# Mutating a minibinder against a Roseibium thermonuclease family protein

The target is a thermonuclease family protein from an uncultured Roseibium species, possibly just one domain of it: MWTTEPVRVDRKNQKLPRAPDRRLSEPFPDHIYIPKSVRVSDSATFQVDDDIFRLAFLDPVPPQKVCKTVEGRRWSCGLRARTNLRAMIAGKQIKCRHTGQTEQGVRLVNCEVHFGATLAEDLLRSGSAIIKPDAPAELTKAATVGVETRAGIWGDAEFLNANAGGGP

The starting binder has 84 residues: NSNIPFTIELPGGGVIEYGGDDMINVVLEPELPTEKVLEKAIKENIDYLKDYDFSVDVAMINASEKEVKKTKKLVKKLIKKYAQ

Predicted complex (target, then binder):
């Protein structure tokens, strides 16, 4: 994590405001290698060695969640959501920003998947995770796509009726 | 390693399905299928199942970890048996 330091203004030196605006030019300064054997416990949580990471502002789809289509067919939406996270990260070097830590020592992160998209946004668009109420606006936009397209968990009629509850 | 989705419906409402990323997912609700039901379903559909890595997961609401592990082992054993 040698690139995580915040940008500083140093009038004696004048190099920090000019040297990179690291927050603007490196929004995801922490590079993490994810082994193919990564342990993904749910659709928002993964473990590399002794470090447990949780994607910020997301609740997972519970891994044991079984979704049911309007026609009554059951499918493994919780397991599928977990597999979606694993597929995005396993065997890759990902770029993250550490944003906090839970009381249990789980590291909260926001991570880039591809230019212009974060893991959290892609999981939300696919209905593979559930947005927390205090999430920033860009995550809210991604979550709305998941609801409107009935993606993932939002393809479960009971969950949609109970949780999408919006007007009109 | 195929991304072709499939779903195998079990008597009693469960399914065996492609779970993404070389996974096979088994849903065991609302009725827990017998070993004979699982064996028949796997044998009859082995062409869908034999070409995947045997990363098998199980979803069952309120299932114990013991039941999930037992089912994973059984499904893997049956696929291996009929993939020969």

The target's site combines a helix bearing Leu79, Arg80, Arg82, Thr83 and Arg86, strand residues Arg39 and Gly72 through Trp75, and loop residues Pro63, Gln64, Val66 and Ser76. The binder meets it mainly with strands and loops.

Every structure and outcome here comes from a prediction model, and none was measured at the bench. Each design is compared with the baseline, the best design up to that point.

## 1. Alanine 59 to phenylalanine

Mutating alanine 59 to phenylalanine, in the binder's fourth strand, is predicted to weaken binding greatly. The alanine rests against the target's Leu79, and the ring also reaches Pro63 and Gln64. But the binder shifts, gaining contacts with the target's Arg74 while losing others with Trp75, Ser76 and Arg80. The ring may be too bulky for the original fit.

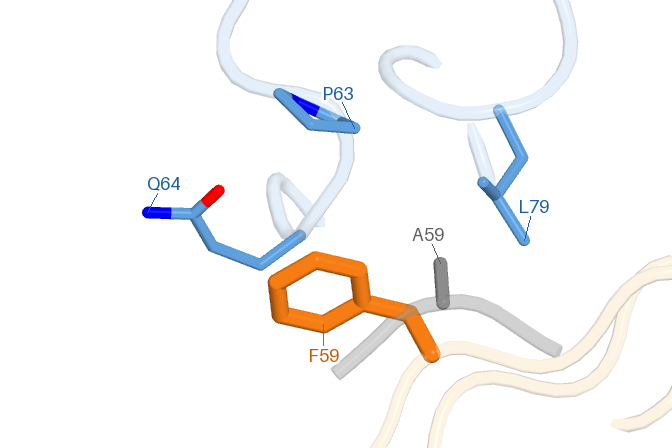
Alanine 59 to phenylalanine near Pro63, Gln64 and Leu79, with the old binder superimposed on the new pose, the old side chain gray, the new one orange and target residues blue. The close-ups each come from a single predicted structure, whose polar contacts are dashed; the text goes by what most predictions agree on, which may be fewer bonds.

## 2. Methionine 23 to tryptophan

With methionine 23 changed to tryptophan in the third strand, the design is more likely to bind, by the model. Methionine only grazes the target's Thr83 and Arg86, whereas the broad indole packs against both, plausibly covering helix surface that was underused.

The pose also moves. The binder's Glu9 and the Gly13 backbone engage the target's Arg74, while Gly19 loses its hydrogen bond to Arg80 and Val27 leaves Trp75 and Ser76. This design becomes the baseline.

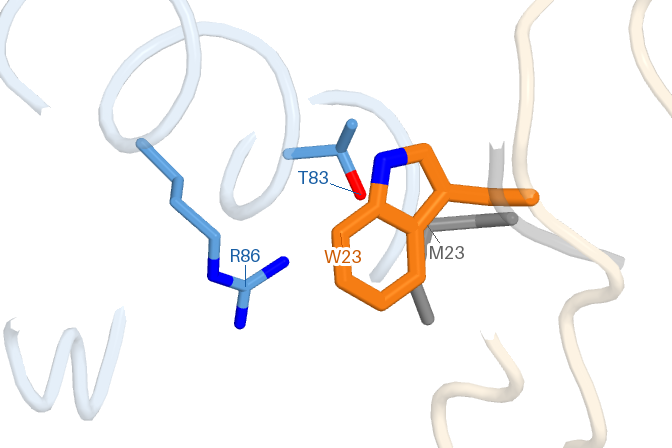
Methionine 23 to tryptophan beside the target's Thr83 and Arg86.

## 3. Alanine 59 to glutamine

Alanine 59 to glutamine is computed to be strongly unfavorable. In the new baseline, the alanine nestles against the target's Pro63, Gln64 and Leu79. With glutamine, the model cannot place the binder reliably, perhaps because a longer, polar side chain has no room there.

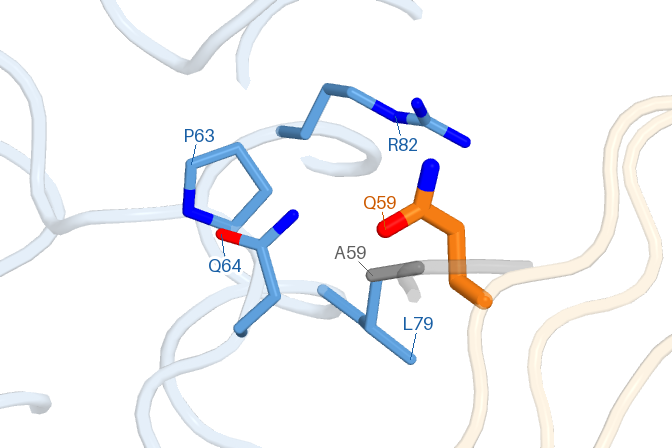
Alanine 59 to glutamine with the target's Pro63, Gln64, Leu79 and Arg82.

## 4. Isoleucine 61 to glutamate

The loop mutation isoleucine 61 to glutamate is predicted to weaken binding. Isoleucine lies against the target's Gln64. Glutamate instead contacts Lys65 and Val66, forming a salt bridge with the former and a hydrogen bond to the latter's backbone.

The binder shifts, and its Glu9 and Gly13 let go of the target's Arg74, although Val27 and Pro30 pick up packing. The new salt bridge apparently does not repay what is lost, and isoleucine stays.

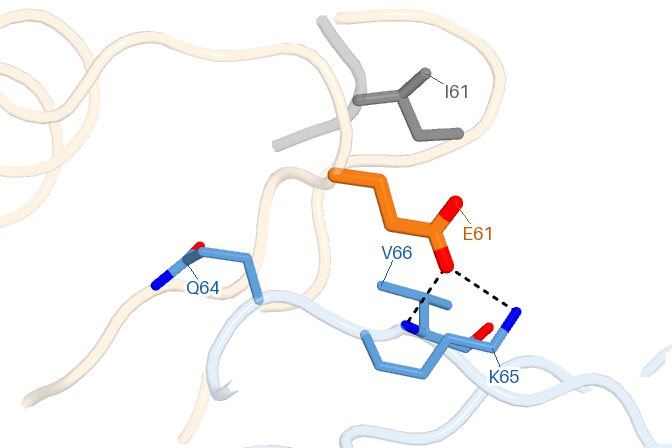
Isoleucine 61 to glutamate near the target's Gln64, Lys65 and Val66, with the old binder overlaid on the new pose.

## 5. Alanine 59 to phenylalanine, alongside Trp23

On the Trp23 baseline, alanine 59 to phenylalanine makes the design much less likely to bind, by the model. Alanine's fit against the target's Pro63, Gln64 and Leu79 gives way to an uncertain placement. Since both an aromatic and a polar replacement fare poorly, size is the likely problem.

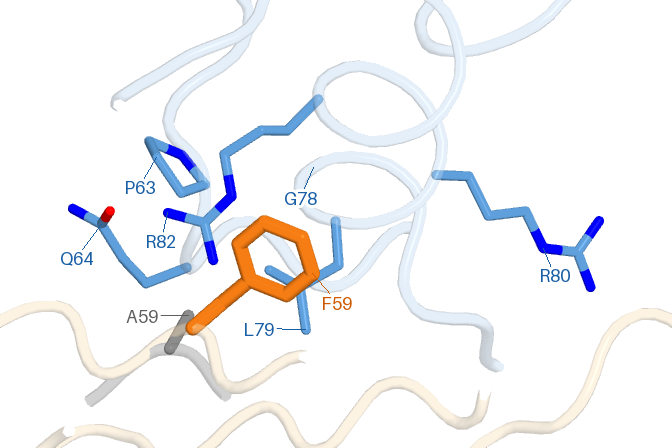
Alanine 59 to phenylalanine, overlaid on the baseline pose near the target's Pro63, Gln64 and Leu79.

## 6. Valine 58 to aspartate

Changing valine 58 to aspartate in the fourth strand is computed to be highly unfavorable. Valine only brushes the target's Leu79 and Arg82, so its contacts do not explain why no dependable pose emerges. Aspartate is a poor strand former and may disturb the binder's own fold.

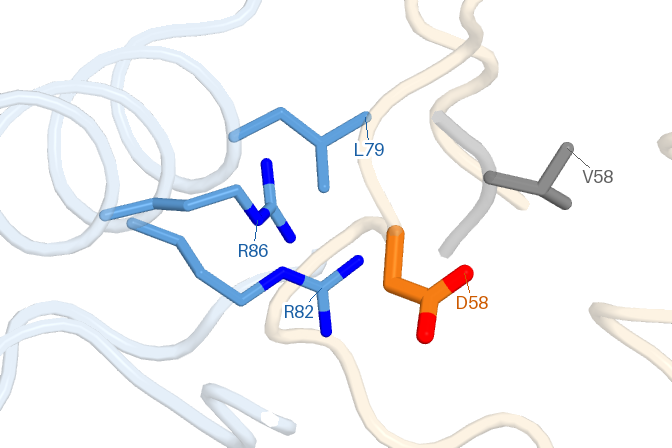
Valine 58 to aspartate, overlaid on the baseline pose with the target's Leu79, Arg82 and Arg86.

## 7. Aspartate 57 to glutamate

Aspartate 57 to glutamate, in the same strand, is predicted to weaken binding sharply. The aspartate touches the target's Leu79 and forms salt bridges with Arg82 and Arg86. Glutamate keeps the charge, yet the complex becomes uncertain, suggesting that one extra methylene misplaces the carboxylate.

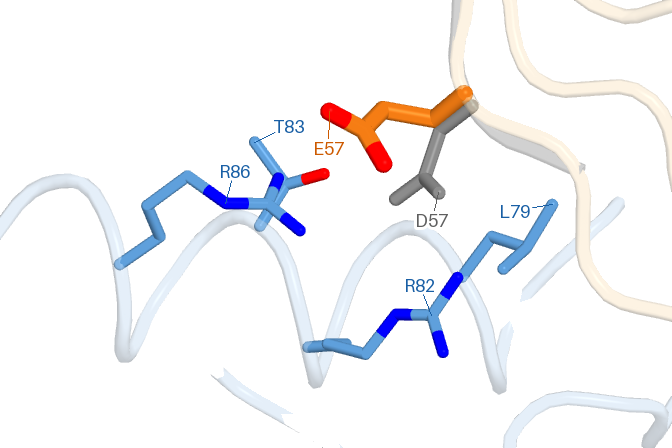
Aspartate 57 to glutamate, overlaid on the baseline pose with the target's Leu79, Arg82, Thr83 and Arg86.

## 8. Asparagine 25 to aspartate

By the model, the design carrying asparagine 25 to aspartate is far less likely to bind. This third-strand asparagine hydrogen-bonds to the target's Ser76 and leans on Leu79, while the mutant has no trustworthy pose. Aspartate has nearly the same shape, but it cannot donate a side-chain hydrogen bond and would put a charge beside leucine. Either could be costly.

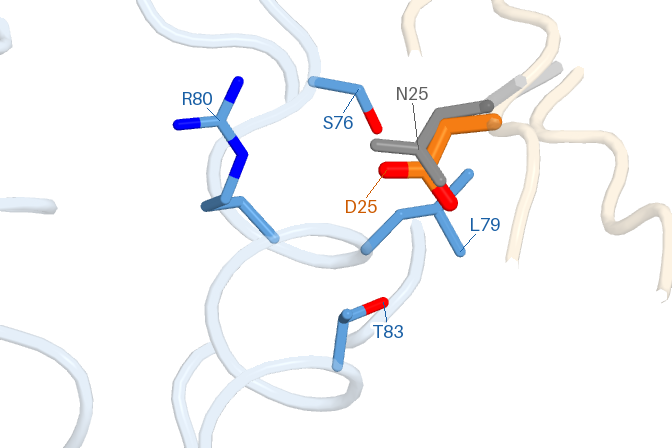
Asparagine 25 to aspartate with the target's Ser76, Leu79, Arg80 and Thr83.

## 9. Glutamate 17 to leucine

In the second strand, glutamate 17 to leucine is computed to be very unfavorable. Glutamate packs against the target's Trp75, hydrogen-bonds to both the backbone and side chain of Ser76, and pairs with Arg80. Leucine can supply none of those polar bonds, which probably explains why the model finds no convincing arrangement.

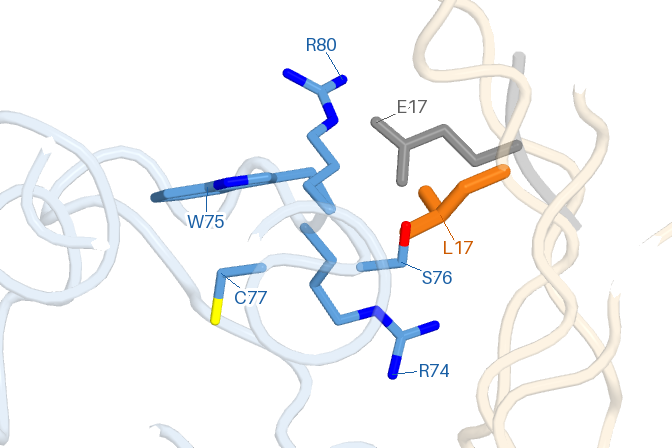
Glutamate 17 to leucine, overlaid on the baseline pose near the target's Trp75, Ser76 and Arg80.

## 10. Glutamate 9 to tyrosine

Glutamate 9 to tyrosine, in the first strand, is predicted to weaken binding substantially. Glutamate lies along the target's Arg74 and forms a salt bridge with it. Aromatic rings can stack on arginine, but no reliable complex appears here, so the negative charge seems to matter.

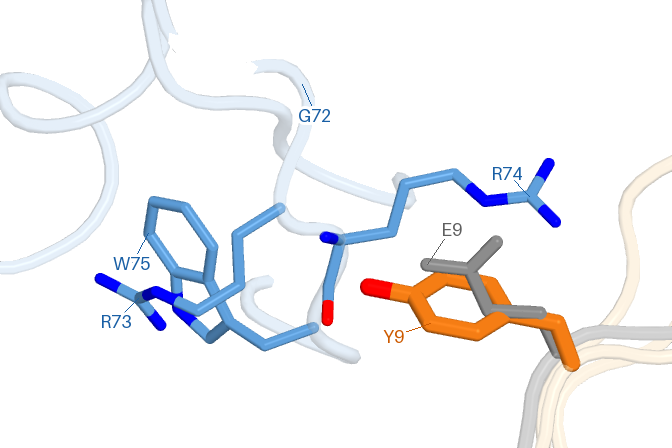
Glutamate 9 to tyrosine, overlaid on the baseline pose beside the target's Gly72 through Trp75.

## 11. Glutamate 17 to methionine

Replacing glutamate 17 with methionine leaves the design much less likely to bind, by the model. Methionine offers similar reach and flexibility, but no carboxylate for the target's Ser76 and Arg80, and the pose is unresolved. A chance to pack against Trp75 appears insufficient.

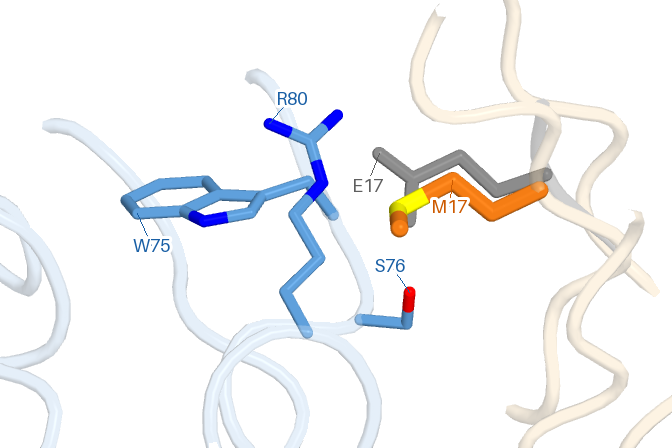
Glutamate 17 to methionine, overlaid on the baseline pose with the target's Trp75, Ser76 and Arg80.

## 12. Tryptophan 23 to histidine

The mutation of tryptophan 23 to histidine is computed to be strongly unfavorable. The indole covers the target's Thr83 and Arg86, whereas with histidine the binder's position is in doubt. Histidine is smaller than tryptophan and more polar than the original methionine, so nonpolar surface probably counts for more than simply having a ring.

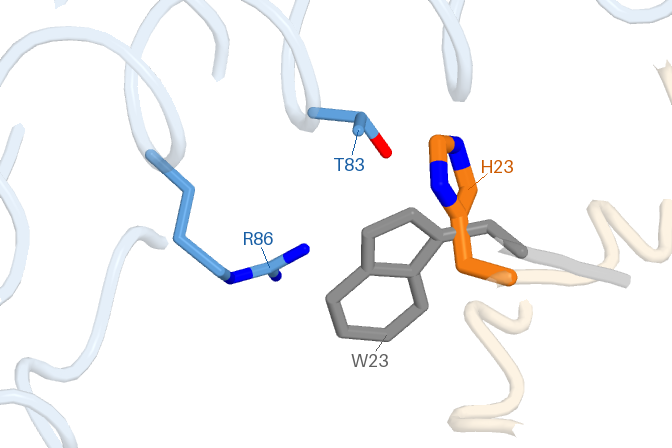
Tryptophan 23 to histidine, overlaid on the baseline pose with the target's Thr83 and Arg86.

## 13. Glutamate 17 to aspartate

Glutamate 17 to aspartate is predicted to strengthen binding. Aspartate retains both hydrogen bonds to the target's Ser76 and the salt bridge with Arg80, and it packs against Ser76 instead of Trp75. The binder's Gly13 loses its backbone hydrogen bond to Arg74.

The contacts alone do not account for the gain, though a shorter side chain may give up less freedom in making the same polar bonds. Asp17 joins Trp23 in the baseline.

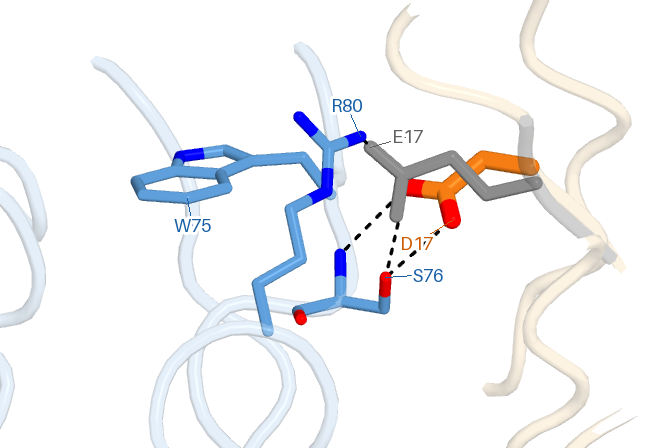
Glutamate 17 to aspartate with the target's Trp75, Ser76 and Arg80.

## 14. Glutamate 9 to arginine

With glutamate 9 mutated to arginine, the model finds the design far less likely to bind. Glutamate now holds the target's Arg74 through packing, a salt bridge and a hydrogen bond to its backbone. The mutant cannot be placed with any certainty. As with tyrosine, the charge pair is removed, and repulsion may add to the cost.

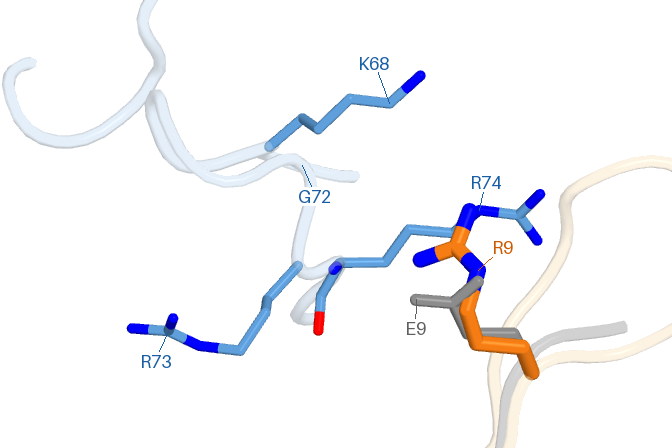
Glutamate 9 to arginine, overlaid on the baseline pose with the target's Lys68, Gly72, Arg73 and Arg74.

## 15. Aspartate 17 to serine

Aspartate 17 to serine is computed to be highly unfavorable. Serine could in principle hydrogen-bond to the target's Ser76, but it cannot replace aspartate's salt bridge with Arg80, and no credible pose results. Together with leucine and methionine, this points to a need for a carboxylate.

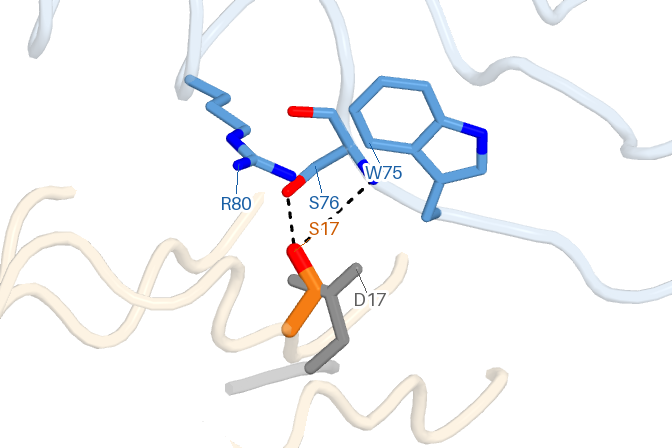
Aspartate 17 to serine, overlaid on the baseline pose with the target's Trp75, Ser76 and Arg80.

## The resulting design and the target's preferences

The best design carries methionine 23 to tryptophan and glutamate 17 to aspartate: NSNIPFTIELPGGGVIDYGGDDWINVVLEPELPTEKVLEKAIKENIDYLKDYDFSVDVAMINASEKEVKKTKKLVKKLIKKYAQ

By the model, it is far more likely to bind than the starting design, and its interface is predicted with confidence.

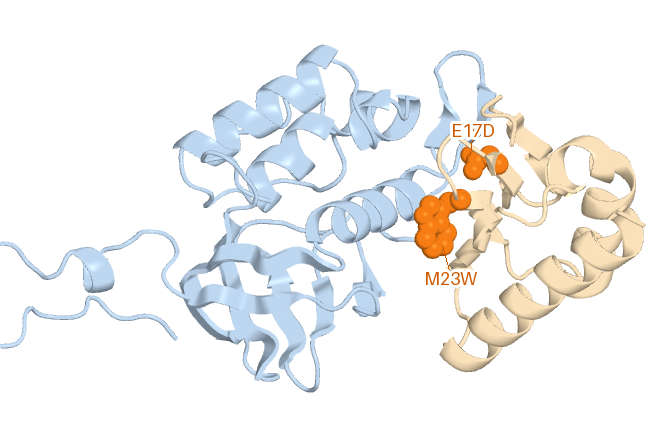
The final complex, with the target pale blue, the binder pale orange and the mutated side chains as orange spheres.

The predictions favor carboxylates placed precisely against the target's arginines. On the binder, that means glutamate at 9 for Arg74, aspartate at 17 for Ser76 and Arg80, and aspartate at 57 for Arg82. Length matters too, with aspartate preferred over glutamate at both 17 and 57.

Around the target's helix, they favor a broad tryptophan at binder position 23 over Thr83 and Arg86, a neutral asparagine at 25 beside Ser76 and Leu79, and a small alanine at 59 against Pro63, Gln64 and Leu79. Further support comes from binder residues that were never mutated: Val15 and Val27 pack against the target's Val66, the Leu10 and Gly14 backbones bond to Arg74, and Glu65 pairs with Arg39.

The changes to avoid, by these predictions, are bulk at binder position 59, a small polar ring at 23, and loss of the acid at 9 or 17. Although the site is rich in arginine, new acids at 25, 58 and 61 are all computed to be unfavorable, so negative charge appears to help only where its geometry fits.